# Shaping a minibinder against a response regulatory domain

The target was a response regulatory domain-containing protein from Acidobacteriota.

Target sequence: MPPRKTSRSPRPLILVIDENEQNRVMLRFYLTKEYYDVVEALTSQEAFQKAMEMPPDLVMIDLNNPHLSGVLTAQRLRSIQGMSHVPIIAYAGPDSQACRDAVLASGCDAYVIKPVNPSVMMNVIKSQLHRRSTGVLPSSDVTQLIFAAK

Starting binder sequence: HRSIEDFVYDLFYSGSGGSEEIFNSEQLERFFDQMREELRDLEEDFKDSDNDEAREKIREMKDLIDNYKEMDPKRAIIKVLRLYSEIMELR

Co-folded model of the target and the binder:
Amino acid sequence: MPPRKTSRSPRPLILVIDENEQNRVMLRFYLTKEYYDVVEALTSQEAFQKAMEMPPDLVMIDLNNPHLSGVLTAQRLRSIQGMSHVPIIAYAGPDSQACRDAVLASGCDAYVIKPVNPSVMMNVIKSQLHRRSTGVLPSSDVTQLIFAAK
Amino acid sequence: HRSIEDFVYDLFYSGSGGSEEIFNSEQLERFFDQMREELRDLEEDFKDSDNDEAREKIREMKDLIDNYKEMDPKRAIIKVLRLYSEIMELR
């Protein structure tokens, strides 16, 4: 019987929800270079299964999904027992009223407008993980990155 | 002198729309040269390790880097990045 997550790795586990293989490959590369563990999901169903099997420490979700919006996926993840406190970072683009409405409806903790510099993305992730571990909100620049992007 | 992180960013966010034609053979060669440097670091990290899964993946990554010219360039880049990430998670 395998040990529970707490006995295997101290690394934060990031769930990446995105249909696009290139996006997932790129994100996983940057995340693993920062010593995070990554689980990928292509669909809402897969995301739920993986989150229930091993709760992530943070979720990254692409809101540009043309079928089931990432908004609905984020809302459903939030409803899972023990997921109410897990940071969810949305990434979306281009900036539009529809994008902003989707973000506000999603219940995500932070958002990033594509394209974004990988260093900025990693800093947002680090800040959200720190917020979870301490219960103290990060600086406002992290919380509002999506609407400052040009 | 471009870092591997910059190469990955340019591959997926370039202004040319991500066409494989934006990478000429010289750029592709430099990318895999940098991946070979990353491989050497991974080999050192696992030098005395009993992790058979990591060793098998390192061997697979080495074979891919040695033979990338026999593959579609985009598939080779995606595959080597996935192998790298999988090995990093085993460290």

Binding was never measured, and every structure and effect described here is a computed prediction.

## The binding face of helix 4

The first mutant carried S85L, in helix 4 of the binder. The serine lay against target R28 and T32 and formed a hydrogen bond to T32. The mutation greatly loosened the predicted grip, so the starting design remained the current lead. Leucine touched target R28, F29 and T32 but could not make the hydrogen bond, and binder Y13, Y84 and M88 also lost contacts. The site probably suited a small polar side chain, with little room for anything larger.

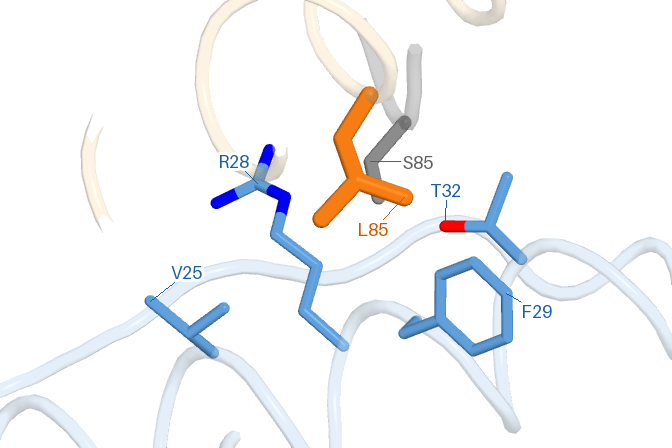
S85L beside target V25, R28, F29 and T32, with the old side chain in gray, the new one in orange and target residues in blue. These views use one predicted model apiece and draw its polar contacts as dashes; some don't hold up in repeat predictions, and the text doesn't count them.

I78L changed a helix 4 residue that only grazed target E21, Q22 and V25. The predicted outcome for engagement was essentially no change, and the mutation was set aside. Leucine settled against target Q22 and V25, and binder K74 gained a hydrogen bond to that glutamine, while binder R82 lost contact with the valine. These gains and losses may have cancelled.

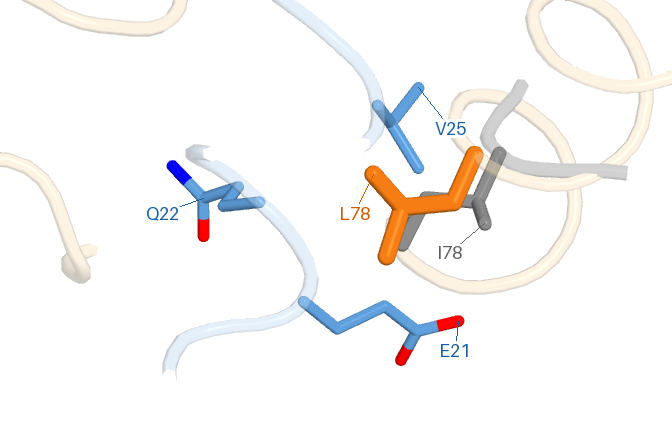
I78L beside target E21, Q22 and V25.

The next mutant combined E38K in helix 2 with L81M and E89Q in helix 4. Binder E38 had formed a salt bridge with target K33, L81 had rested on target V25 and F29, and E89 had paired with target R28 while hydrogen bonding to the backbone of target V38. This variant showed reduced predicted binding and was dropped. Methionine kept the leucine's partners and glutamine still hydrogen bonded to target R28 and V38, but the new lysine found no stable partner. Losing both salt bridges was a plausible cause, although no single mutation could be blamed.

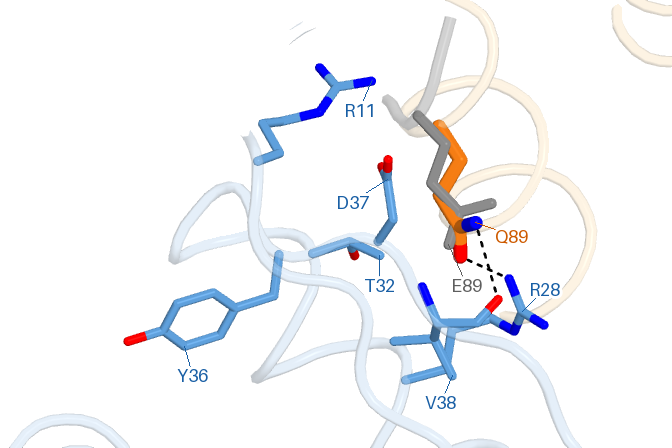
E89Q among target R11, R28, T32, D37 and V38.

L81I altered only the binder leucine lying on target V25 and F29. The modelled grip loosened, and the current lead stood. Isoleucine touched the same residues, but binder S85, a helical turn away, lost its contact and hydrogen bond with target T32. Isoleucine branches closer to the backbone than leucine, and that shape may have shifted how the helix sat.

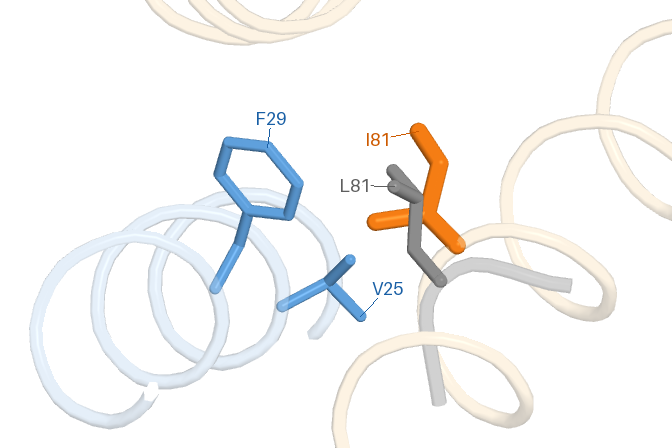
L81I against target V25 and F29.

## The ends of helix 4 and the tail

E89W replaced the binder glutamate that engaged target R28, T32 and the V38 backbone, close to the like charge of target D37. The computed outcome was a large loss of engagement, and the mutant was discarded. Tryptophan lay instead against target P2, R4 and D37, while binder S85, M88 and R91 lost hydrogen bonds. The glutamate's polar contacts apparently mattered more than any repulsion from the nearby aspartate.

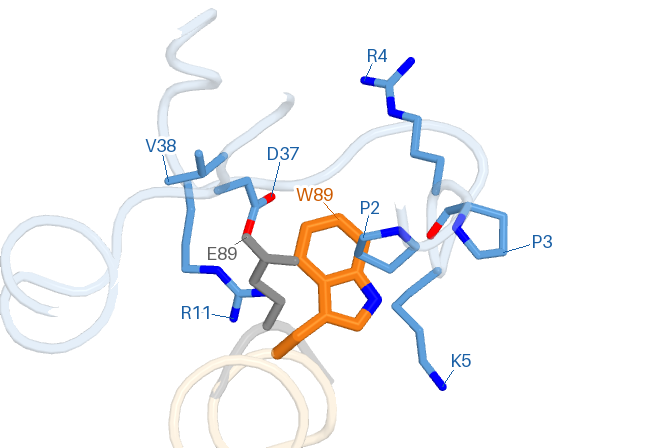
E89W with target P2, R4, R11, D37 and V38.

R75K exchanged one positive side chain for another early in helix 4, where the arginine had no lasting contact with the target. The variant showed about the same predicted binding and was not kept. Lysine made no lasting contact either, which probably explained the tolerance.

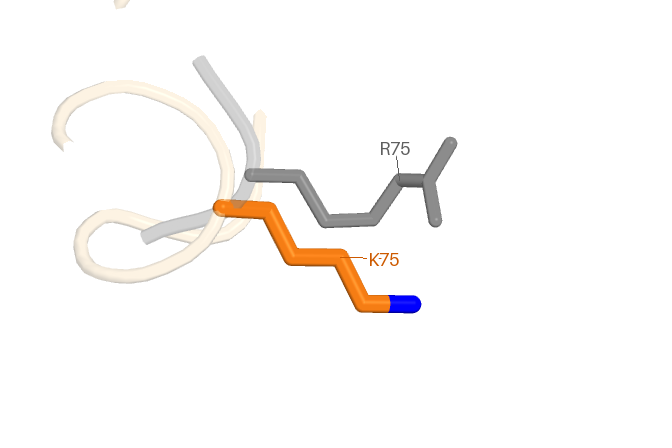
R75K, with no target residue near enough to be drawn.

R91K changed the binder's C-terminal residue, which leaned on target Y35 and made a backbone hydrogen bond to target R11. The predicted grip tightened, and this mutant became the current lead. Lysine kept both contacts and added a hydrogen bond to target Y35, while binder K74 gained one to target Q22. The added bonds may have helped, although one lay far from the mutation.

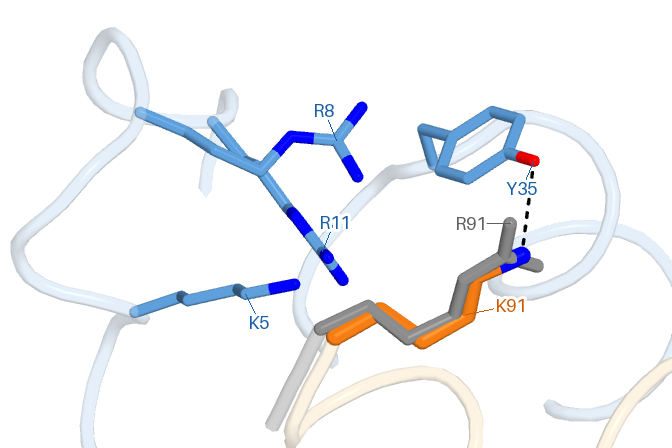
R91K near target K5, R8, R11 and Y35.

## Helix 1 alongside helix 4

E5T and Y13N, both in helix 1, were then combined with I78L. Binder E5 had touched target Y30 and K33, with a backbone hydrogen bond to the former and a salt bridge to the latter. Binder Y13 had rested on target M26, K114 and P115, and I78 had skimmed target E21, Q22 and V25. The predicted outcome was improved engagement, and all three mutations joined R91K in the current lead.

Threonine still touched target Y30 and K33 without those polar bonds, asparagine kept only target P115, and leucine met target Q22 and V25. Binder Y9 also reached target N117. With so many contacts given up, the gain had no clear explanation. I78L alone had been neutral in the starting design, which hinted that the helix 1 changes or the combination mattered.

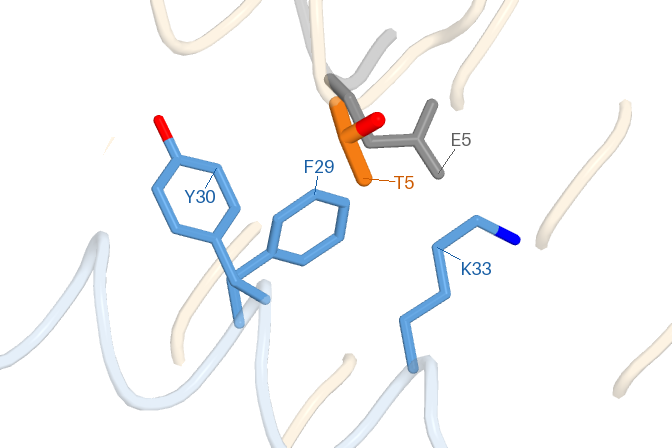
E5T beside target F29, Y30 and K33.

Another mutant carried I4R, L81F and E89K. Binder I4 had lain against target F29 and K33, L81 against target V25 and F29, and E89 had held its salt bridge to target R28. The variant showed sharply reduced predicted binding and was rejected. It could not be placed reliably on the target, so its contacts were unknown. Charge or extra bulk beside target F29, and a lysine facing target R28, were all plausible causes.

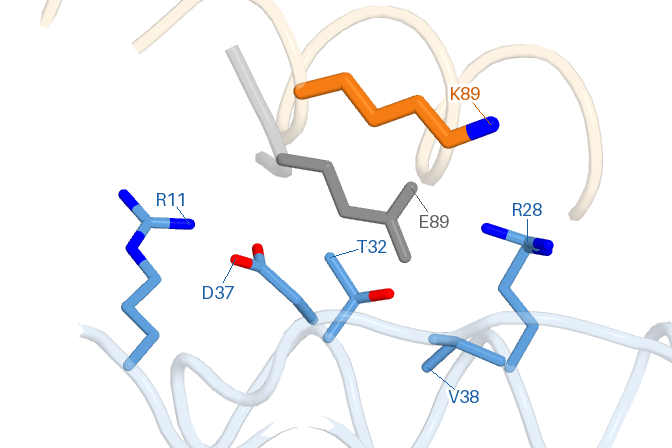
E89K with target R11, R28, T32, D37 and V38.

## The C-terminal edge

L90M changed a residue at the end of helix 4 that only brushed target R11. The modelled grip stayed much as it was, and so did the current lead. Methionine made no persistent contact, suggesting that this position contributed little to the interface.

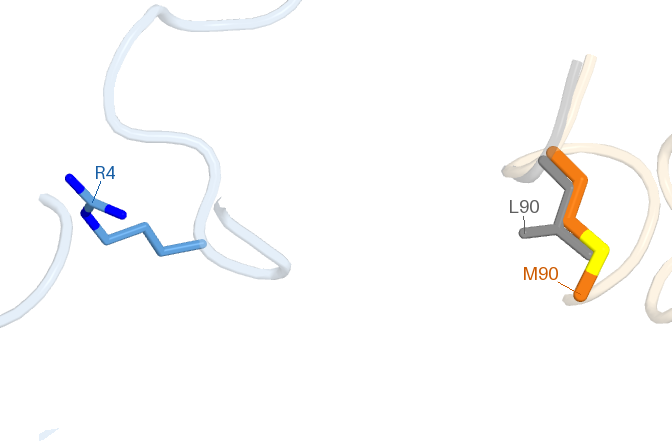
L90M near target R4.

Y84L, E89W and K91S came together. Binder Y84 had rested on target F29 and K33, and E89 had engaged target R11, R28, T32 and V38. Binder K91 by now made only glancing contact with target K5, R11 and Y35. The computed outcome was a large loss of engagement, and none of the mutations was kept.

Leucine retained only target F29, tryptophan contacted target R11 and D37 with no salt bridge, and serine scarcely reached target R11. Helix 1 contacts shifted too. E89W was the likeliest cause, given its earlier effect alone, although the other mutations may have contributed.

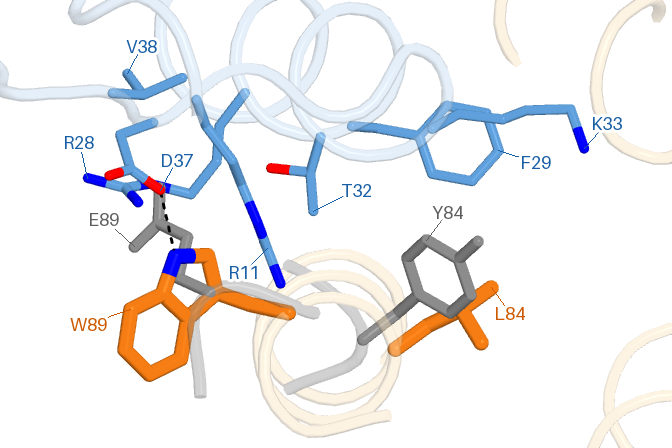
E89W and Y84L among target R11, R28, F29, K33 and D37.

K91E reversed the charge of the binder's terminal lysine, which sat loosely by target K5, R11 and Y35. The variant showed essentially unchanged predicted binding, and lysine was retained. Glutamate only grazed target R11. A positive charge therefore seemed unnecessary here, and the hydrogen bond to target Y35 seen after R91K had not proved a lasting feature.

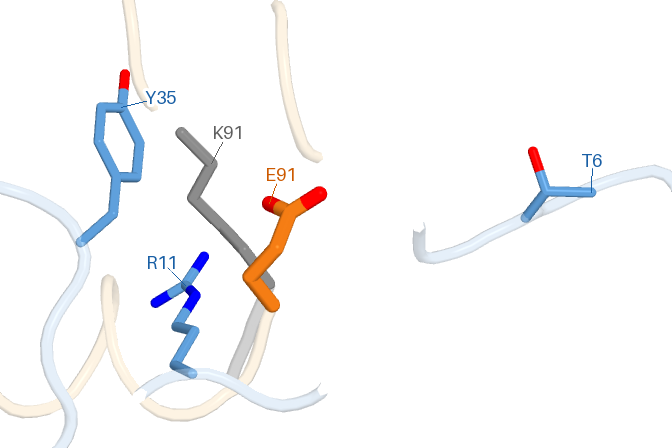
K91E near target T6, R11 and Y35.

## Hydrophobic contacts and flanking salt bridges

F12A, L78S and M88D changed three hydrophobic binder residues. F12 had covered target Q22 and M26, L78 had touched target Q22 and V25, and M88 had lain on target T32 and Y35 with a backbone hydrogen bond to target R11. The predicted grip loosened greatly, and the current lead stood. No dependable bound arrangement emerged. Stripping nonpolar surface from both ends of the interface probably did the damage, but the individual effects could not be separated.

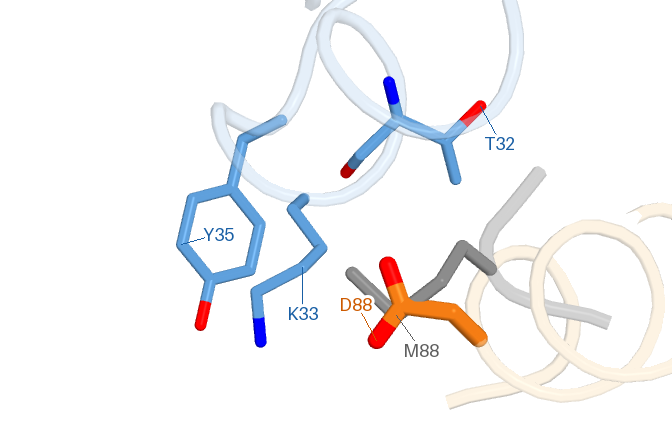
M88D with target T32, K33 and Y35.

E38D, E89D and L90A each shortened a binder side chain. E38 had paired with target K33, E89 had engaged target R11, R28, T32 and V38, and L90 had only just reached target R11. The predicted outcome was a large loss of engagement, and the mutant was dropped.

Both aspartates kept their salt bridges, but binder D89 lost all the glutamate's other contacts, and alanine had no stable partner. Binder R75 also lost a salt bridge it had by then acquired with target E21, and binder S85 lost a hydrogen bond to the backbone of target F29. Position 89 seemed to need reach as well as charge, although E89D was not tested alone.

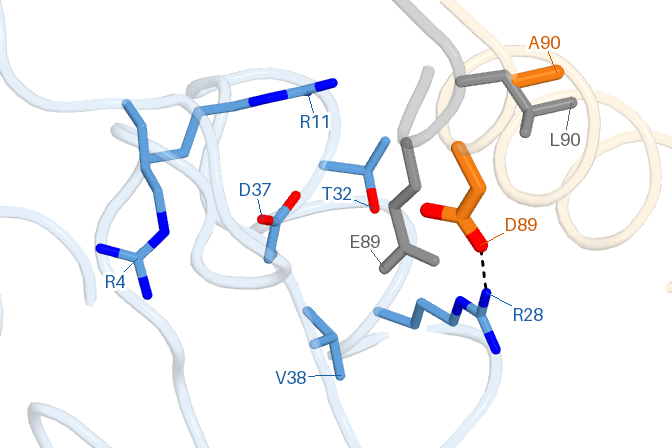
E89D and L90A near target R11, R28, T32, D37 and V38.

F12M was combined with L78P and R82N. Binder F12 had touched target Q22 and M26, L78 had touched target Q22 and V25, and R82 had formed a salt bridge with target E21. The variant showed reduced predicted binding and was not adopted. Methionine kept only target M26, while proline and asparagine each met target V25. Binder K74 lost its hydrogen bond to target Q22, and the salt bridges to target E21 disappeared. These losses, or proline's tendency to distort a helix, could have accounted for the result.

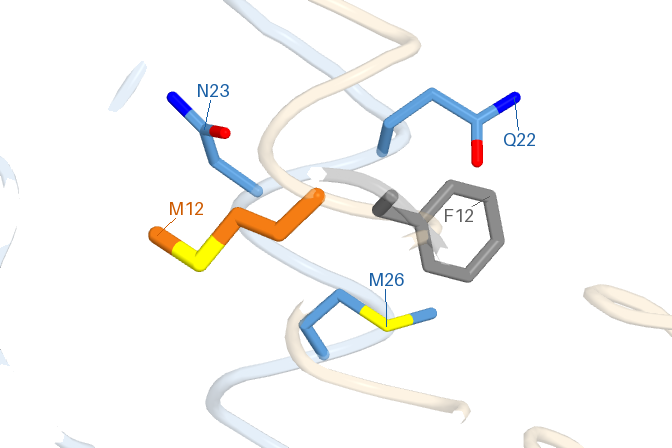
F12M beside target Q22, N23 and M26.

## The interface as a whole

The best design overall carried E5T, Y13N, I78L and R91K. It was predicted to bind better than the starting design, with a confidently modelled interface.

Final binder sequence: HRSITDFVYDLFNSGSGGSEEIFNSEQLERFFDQMREELRDLEEDFKDSDNDEAREKIREMKDLIDNYKEMDPKRAILKVLRLYSEIMELK

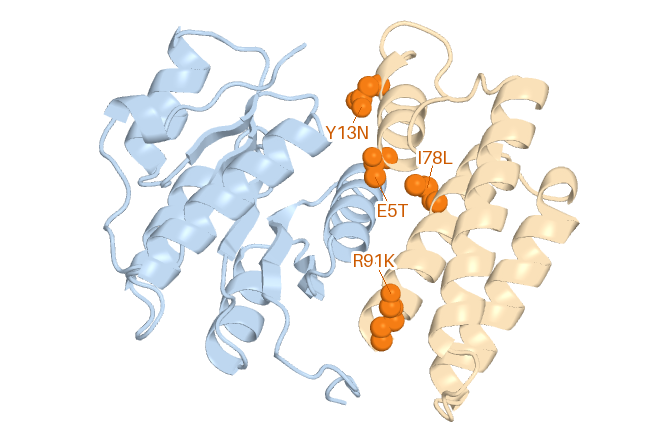
The final complex, with the target in pale blue, the binder in pale orange and the side chains that differ from the start as orange spheres.

The predictions favored a binder that covered target V25, M26, F29 and Y30 with nonpolar and aromatic side chains. Binder I4, V8 and F12 supplied these from helix 1, and L78, L81 and Y84 from helix 4, with leucine preferred over isoleucine at position 81. Binder Y9 extended the surface to target P115 through P118, and M88 extended it to target T32 and Y35.

Around that patch, the clearest preferences were for a small hydrogen bonding serine at binder position 85 and a glutamate at 89, long enough to reach both target R28 and the V38 backbone. The best design also kept an acidic residue opposite target K33 and basic residues opposite target E21. It accepted smaller polar residues at binder positions 5 and 13, while positions 75, 90 and 91 tolerated the single substitutions tried. The predictions argued against bulk at 85 or 89 and, less directly because the mutations came in groups, against shortening E89, reversing its charge, or replacing the hydrophobic contacts with small or charged side chains.